The target is an OmpA family protein from Burkholderiales.

Target sequence: MVRALKPPPVRSRGLGRSLMVERAQIDLTVEFDFDSARLRPESLPLLDRLASAMKSDGLKGLRFRIEGHTDAVGSPDYNMKLSNRRAQSVGDFLGVQGVDQARLESVGKGASEPIVPADPLAAANRRVRIVTIE

Starting antibody Fv, with VH and VL each numbered sequentially: VH: QVQLVESGGGVVQPGRSLRLSCAASGFTFSDYSMHWVRQAPGKGLEWVAIIWADGGSTYYADSVKGRFTISRDNSKNTLHLQMNSLRAEDTAIYYCARDGRPPEGYGGVEFIDVWGQGTTVTVSS VL: QSVLTQPPSVSEAPRQRVTISCSGSSSNKRVREINWYQQFPGKAPKLLIYYDDLRASGVSDRFSGSKSGTSASLAISGLQSEDEAYYYCAAEDFAFGTWVFGGGTKLTVL

A model of the two together, with the target as the first chain:
Amino acid sequence: MVRALKPPPVRSRGLGRSLMVERAQIDLTVEFDFDSARLRPESLPLLDRLASAMKSDGLKGLRFRIEGHTDAVGSPDYNMKLSNRRAQSVGDFLGVQGVDQARLESVGKGASEPIVPADPLAAANRRVRIVTIE
Amino acid sequence: QVQLVESGGGVVQPGRSLRLSCAASGFTFSDYSMHWVRQAPGKGLEWVAIIWADGGSTYYADSVKGRFTISRDNSKNTLHLQMNSLRAEDTAIYYCARDGRPPEGYGGVEFIDVWGQGTTVTVSS
Amino acid sequence: QSVLTQPPSVSEAPRQRVTISCSGSSSNKRVREINWYQQFPGKAPKLLIYYDDLRASGVSDRFSGSKSGTSASLAISGLQSEDEAYYYCAAEDFAFGTWVFGGGTKLTVL
Repeated sequence: MVRALKPPPVRSRGLGRSLMVERAQIDLTVEFDFDSARLRPESLPLLDRLASAMKSDGLKGLRFRIEGHTDAVGSPDYNMKLSNRRAQSVGDFLGVQGVDQARLESVGKGASEPIVPADPLAAANRRVRIVTIE
Repeated sequence: QVQLVESGGGVVQPGRSLRLSCAASGFTFSDYSMHWVRQAPGKGLEWVAIIWADGGSTYYADSVKGRFTISRDNSKNTLHLQMNSLRAEDTAIYYCARDGRPPEGYGGVEFIDVWGQGTTVTVSS
Repeated sequence: QSVLTQPPSVSEAPRQRVTISCSGSSSNKRVREINWYQQFPGKAPKLLIYYDDLRASGVSDRFSGSKSGTSASLAISGLQSEDEAYYYCAAEDFAFGTWVFGGGTKLTVL
């Protein structure tokens, strides 16, 4: 987690701020109750490790965007609302685990950014993405 | 038509136990998470516990954690609250409540939508 | 943690409009959807408003909800003597379906 969320070296970022700079991000399979933003207990150990990583010396002081993502089942408006609430639920849990809420930005993406674009209905599209931001 | 009927309230001494029951009808009980909410005499509402629809996950208010156990029997459409080590501050009306959902279009929104009439628990010497 | 603060009481004359506020604690910066419940003495609570501003089925359009920033409001227009009751705001406190209620507001129709 720390390696994936640590920004690229300053030298790489100084090369004109191009989109060729690698993004610091990870995709997590976070389980929710059916049609809900409630976190299933099976995902808590993963989120505990994420919280620990965010508080570690390697990542402290950084800010993160928590993105909720869905598959393409259901309407776009429904998926946007659900993904937004799911991102908020993850952010709330991280806050309870001691991550400063000011460091977190929760946002829903609905089905707009599939990780498997060739199959928008694939379960792998149902994920939470953590992105290091400035 | 949707109905929740609580029972099992009564007067008990501190340190004793009570088991509350809630009979549900008029809806598919196994599809809904369920709550207990209490109200002390002359006081406001206090959330007590939730059990998820499948009975696999339970969460409690800090004031009752370790003493109360919420459970459900989906085959009998019943919700239960086992209350152990009762204290004077547990004196309240206890409501069974359903965790409802809005019409389509409001993804992932849940809220307490249906309440029973309550059962009274008095913890007194 | 999360605390929802309401005025203990409000009063207003019949046929007027009243607003009941509900504000979150600064110790929990997460803004949740606010629900509103009406409770008559000796009766169970009844859902009025969910998801900040949506009326429950069968609730008069004299009841409306709104939220701005860290504060939510229940407005009741055209006050009637039958509106005299306690009103509670409530929100889901955590990602697990746990809840918090405001302290309640007694509405008196003068």

All structures here are computed rather than measured, so every effect on binding is a prediction.

What happens with VL K29→Y/G97→P, where K29 has no lasting contact and G97 only grazes target R38? Predicted affinity increases, and this variant becomes the incumbent. Neither new residue holds a contact, but VH I50 now rests against target R38 and VH S57 hydrogen-bonds to target R40 and E42, while VH R101 loses its salt bridge to target D35. The replacements may act indirectly through loop shape, though neither can be credited alone.

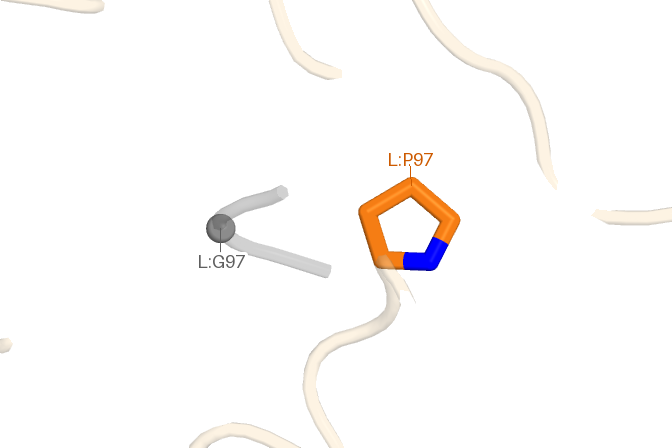
VL G97→P, with the old binder laid onto the new pose, has the old side chain in gray and the new in orange; target residues, blue in close-ups, are too distant to be drawn here. The close-ups each come from a single predicted structure, whose polar contacts are dashed; a bond that most other predictions lack is treated as absent in the text.

VH S33 lightly touches target D33 and R38, so how does S33→K fare? It scores below the incumbent. The lysine forms a salt bridge with D33 but also brings its positive charge near R38, and that repulsion plausibly outweighs the new pairing.

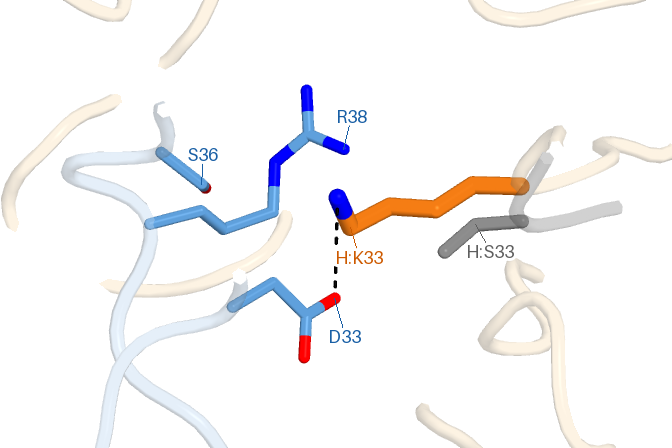
VH S33→K is shown with target D33, S36 and R38.

What about VH S57→R, replacing a serine that hydrogen-bonds to target R40 and E42 and lies against P41? Predicted binding is far weaker, and no reliable pose emerges. A long, positive side chain may fit poorly beside R40, where a small hydroxyl serves both charged neighbors.

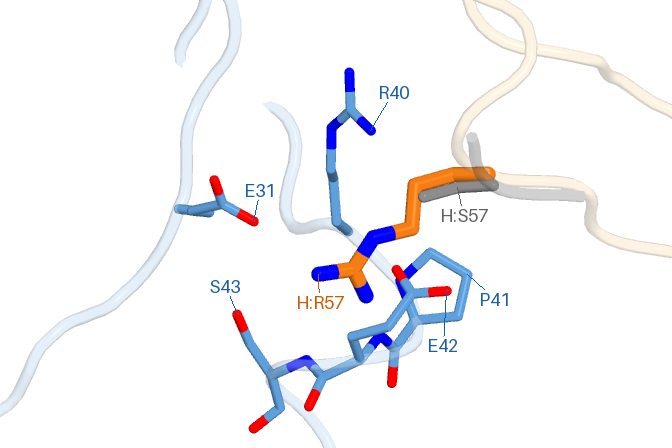
VH S57→R is laid onto the earlier design's pose, beside target E31, R40, P41, E42 and S43.

VL R30 just brushes target D92 and V96; what does R30→Y do? Predicted affinity decreases sharply. The tyrosine settles against V96, but the backbones of VH Y106 and G108 lose hydrogen bonds to target R85 and A37, respectively. Removing a positive charge near D92 may cost more than the ring's packing returns.

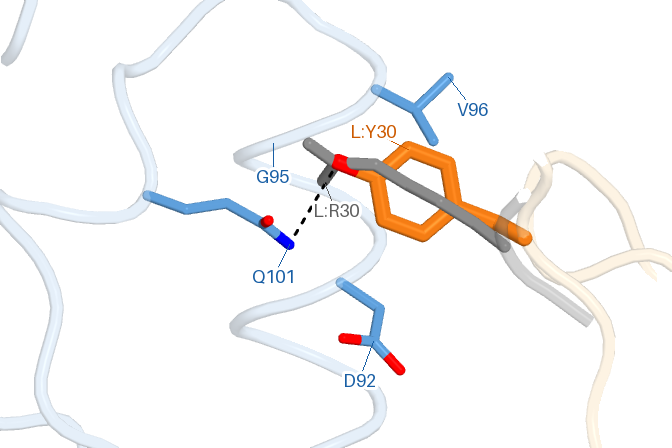
VL R30→Y appears with target D92, G95, V96 and Q101.

How does VH D99→E/P103→L with VL D93→L compare, when only D99 has a steady contact, a salt bridge to target R38? The variant scores above the incumbent and takes its place. VH E99 keeps the bridge, and neither leucine finds a lasting partner. Elsewhere, VH W52 gains a hydrogen bond to target D33 and VH Y59 meets target L44, while VH D54 loses its bridge to target R40. The longer acid may let the interface settle differently, but the leucines could matter as much.

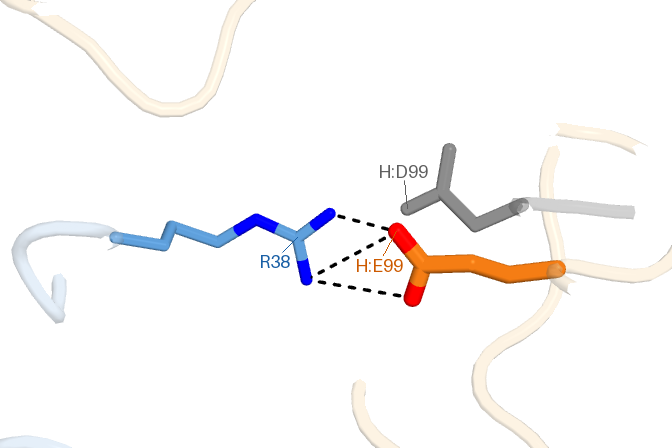
VH D99→E is drawn beside target R38.

What follows from VH G56→S/P102→V/Y106→L, where G56 skims target R40 and E42, P102 skims target D35, and Y106 skims target Y78? Predicted binding is weaker. The serine only grazes R40, the valine holds no contact, and the leucine brushes target K81 and R85. VH S57 also loses its hydrogen bonds to R40 and E42, perhaps because it needs a flexible glycine next door, though the replacements cannot be separated.

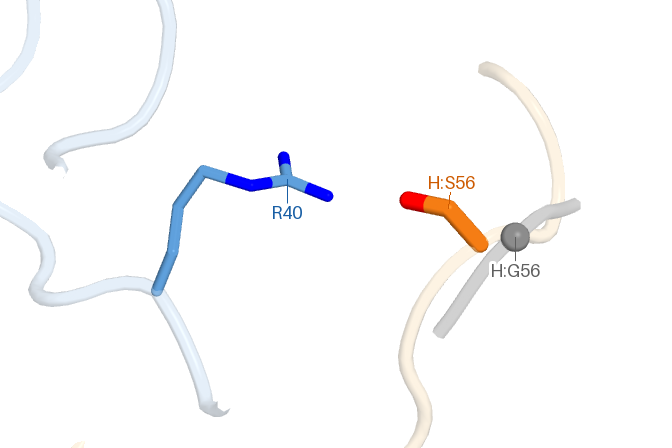
VH G56→S is shown near target R40, with the old binder laid onto the new pose.

And VH I50→Y/E110→K with VL F96→M? In the incumbent, I50 grazes target R38, E110 lies against that arginine and hydrogen-bonds to target S36, and F96 contacts target F93 and V96. This variant scores far below the incumbent and cannot be placed with confidence. Reversing a charge beside R38 is a likely cause, although either of the other replacements could contribute.

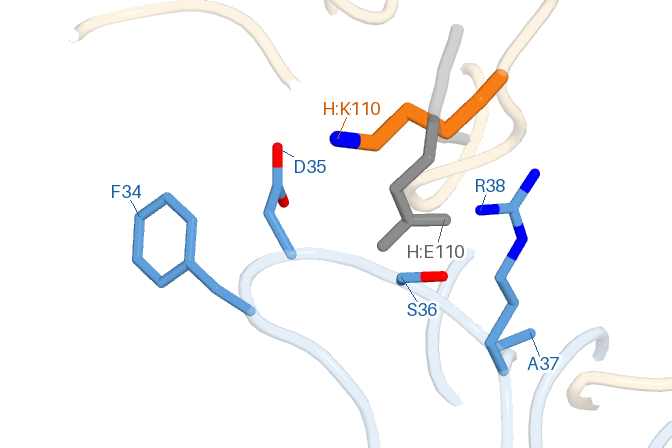
VH E110→K is shown with target F34, D35, S36, A37 and R38.

What should we expect from VH G108→A with VL F96→R, given that G108 shares a backbone hydrogen bond with target D35 and F96 covers target F93 and V96? There is a large decrease in predicted affinity. The alanine keeps the backbone bond and adds contact with target S36, while the arginine scarcely reaches V96. Trading an aromatic ring for a charge at a hydrophobic patch probably hurts, but the alanine may share the blame, since neighboring VH G107 and V109 lose contacts with target R85.

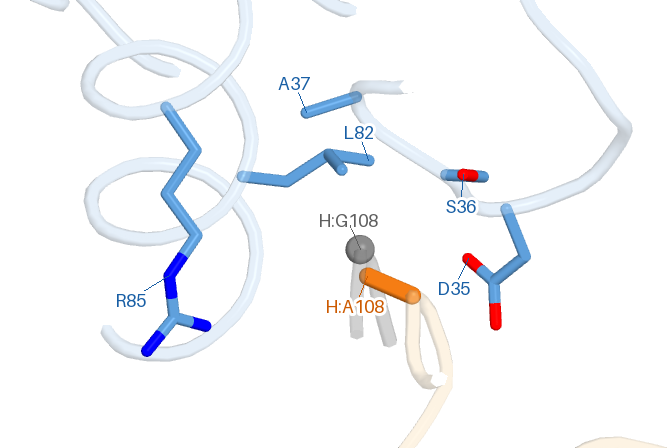
VH G108→A appears with target D35, S36, A37, L82 and R85.

Where does VH G105→V with VL R32→I/E33→R lead? G105 lightly touches target Y78, R32 hydrogen-bonds to target S89 and the A37 backbone, and E33 forms a salt bridge with target R85. Predicted binding is much weaker, with no dependable pose to inspect. An isoleucine side chain cannot make those hydrogen bonds, and the new arginine would face a like charge, so both are plausible causes.

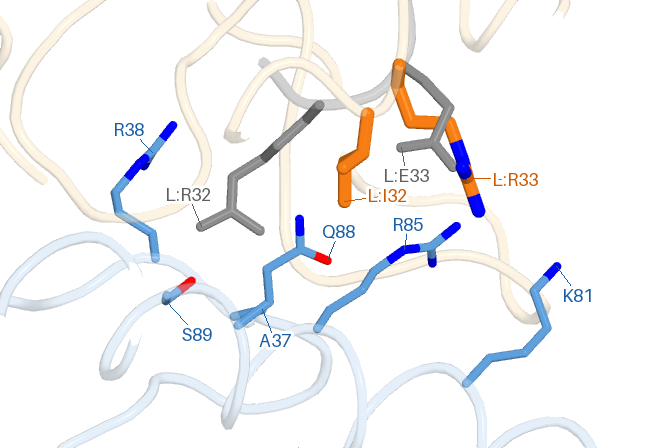
VL R32→I/E33→R is laid onto the earlier design's pose, with target A37, R38, K81, R85, Q88 and S89.

VL F94 lies across target R85, Q88, S89 and D92, with a backbone hydrogen bond to S89, so what comes of F94→V? Predicted affinity increases, making this the new incumbent. The valine retains only the packing against Q88 and D92, while VH D54 regains its salt bridge to target R40. Perhaps a smaller side chain lets the antibody seat more comfortably against this polar stretch of helix; the local contacts alone do not explain the gain.

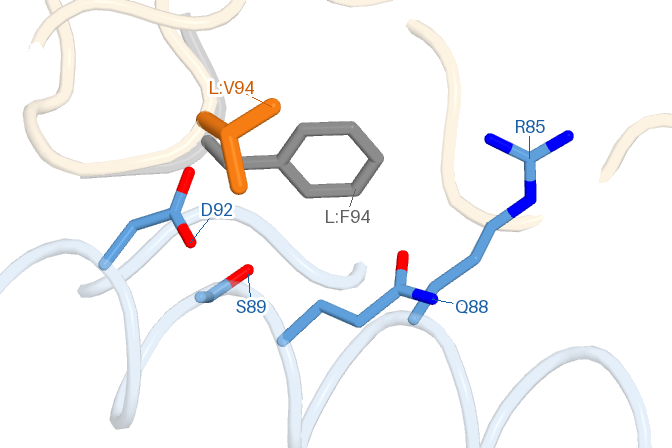
VL F94→V is drawn with target R85, Q88, S89 and D92.

With VL R30 now forming a salt bridge to target D92, what is the effect of R30→I? The variant scores below the incumbent. Isoleucine touches D92 but cannot pair with its charge, and VL V94 loses contact with target Q88. Together with the earlier tyrosine, this suggests that positive charge matters more here than packing.

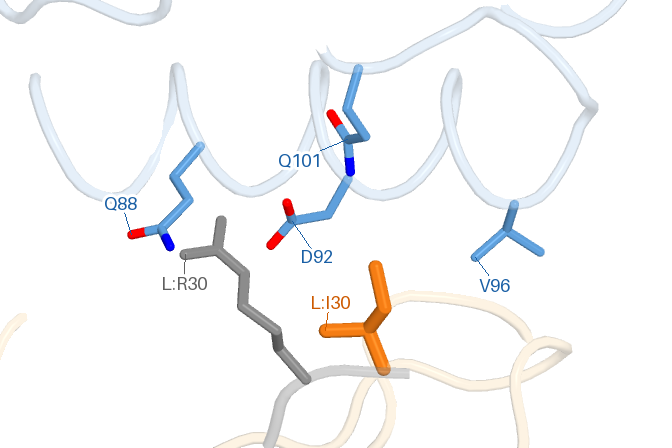
VL R30→I appears beside target Q88, D92, V96 and Q101.

What if VH I50, which only just reaches target R38, undergoes I50→D? Predicted binding becomes far weaker. The aspartate does form a salt bridge with R38, but VH W52 leaves target R38, R40 and P41 to lie against D33 and F34. R38 already pairs with VH E99 and VL E92, so another acid may crowd the site with negative charge and displace useful tryptophan packing.

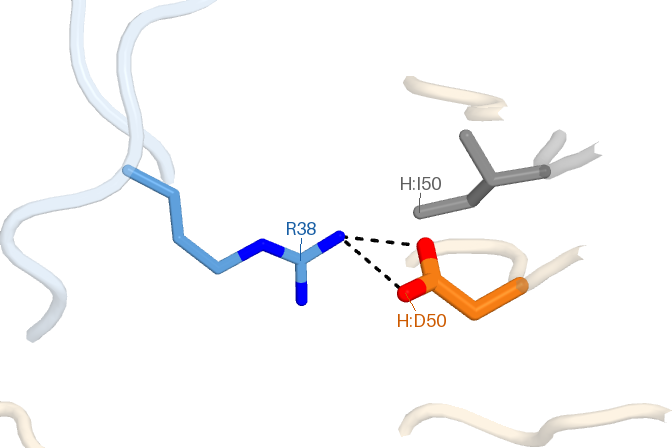
VH I50→D is shown next to target R38.

How about VH W52→Y with VL P97→K? W52 hydrogen-bonds to target D33 and spans R38, R40 and P41, and P97 by now also rests against R38. Predicted affinity decreases greatly, and the pose is uncertain. The smaller ring may cover this loop poorly, and the lysine may repel R38; the variant does not distinguish these explanations.

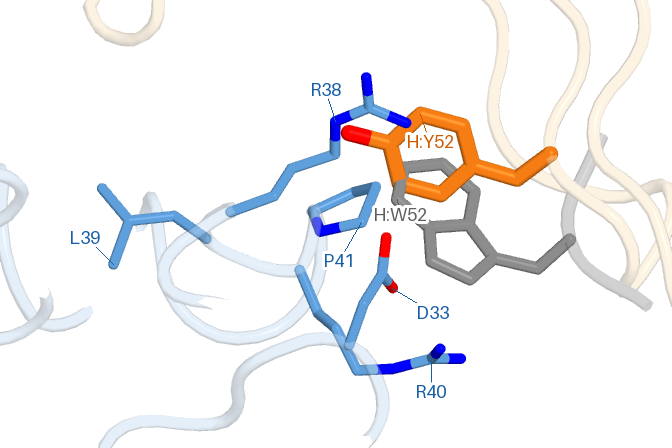
VH W52→Y is drawn with target D33, R38, L39, R40 and P41.

What does VH D54→Q do, given the aspartate's salt bridge to target R40? It scores about level with the incumbent, which stays. The glutamine hydrogen-bonds to R40 through its own backbone, which may make up for the lost charge pair.

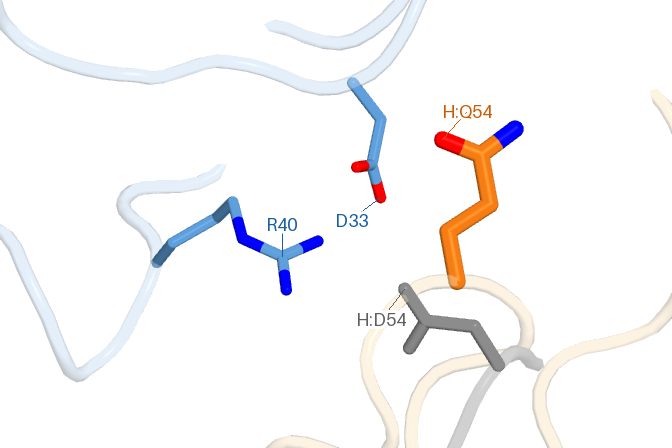
VH D54→Q appears with target D33 and R40.

The best design overall carries VH D99→E/P103→L and VL K29→Y/D93→L/F94→V/G97→P. Its predicted binding is far stronger than the starting design's, and its interface is modeled with confidence.

Final sequences: VH: QVQLVESGGGVVQPGRSLRLSCAASGFTFSDYSMHWVRQAPGKGLEWVAIIWADGGSTYYADSVKGRFTISRDNSKNTLHLQMNSLRAEDTAIYYCAREGRPLEGYGGVEFIDVWGQGTTVTVSS VL: QSVLTQPPSVSEAPRQRVTISCSGSSSNYRVREINWYQQFPGKAPKLLIYYDDLRASGVSDRFSGSKSGTSASLAISGLQSEDEAYYYCAAELVAFPTWVFGGGTKLTVL

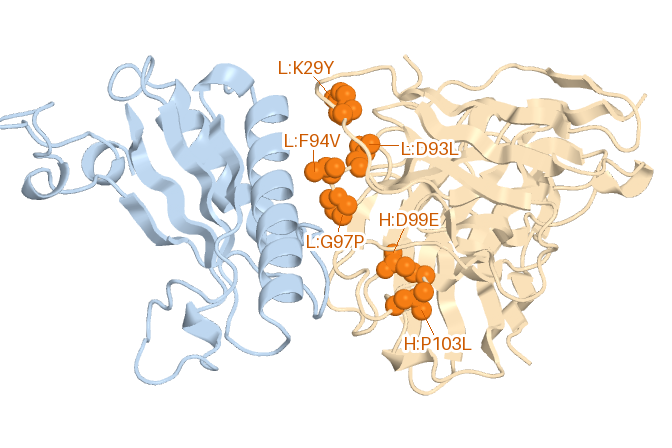
The whole final complex has the target in pale blue and the binder in pale orange, with side chains that differ from the start as orange spheres.

So what does this target want from a binder? Around target R38, the predictions favor acids at VH 99, VH 110 and VL 92, with tryptophan at VH 52 covering the loop. They favor a small hydrogen-bonding residue at VH 57 beside target R40 and E42, whereas VH 54 accepts either aspartate or glutamine.

Along the target's helix, the favored design pairs VL E33 with target R85 and VL R30 with target D92, while VL R32 hydrogen-bonds to target S89. Compact valine is preferred to phenylalanine at VL 94, and aromatic VL F96 and Y29 cover the hydrophobic patch around target V96.

The predictions argue against positive charges near target R38 or R40, an extra acid at VH 50, and the loss of arginine at VL 30. Less certainly, since those replacements come in groups, they also disfavor a charge at VL 96 and disrupting the polar contacts of VL 32 and 33.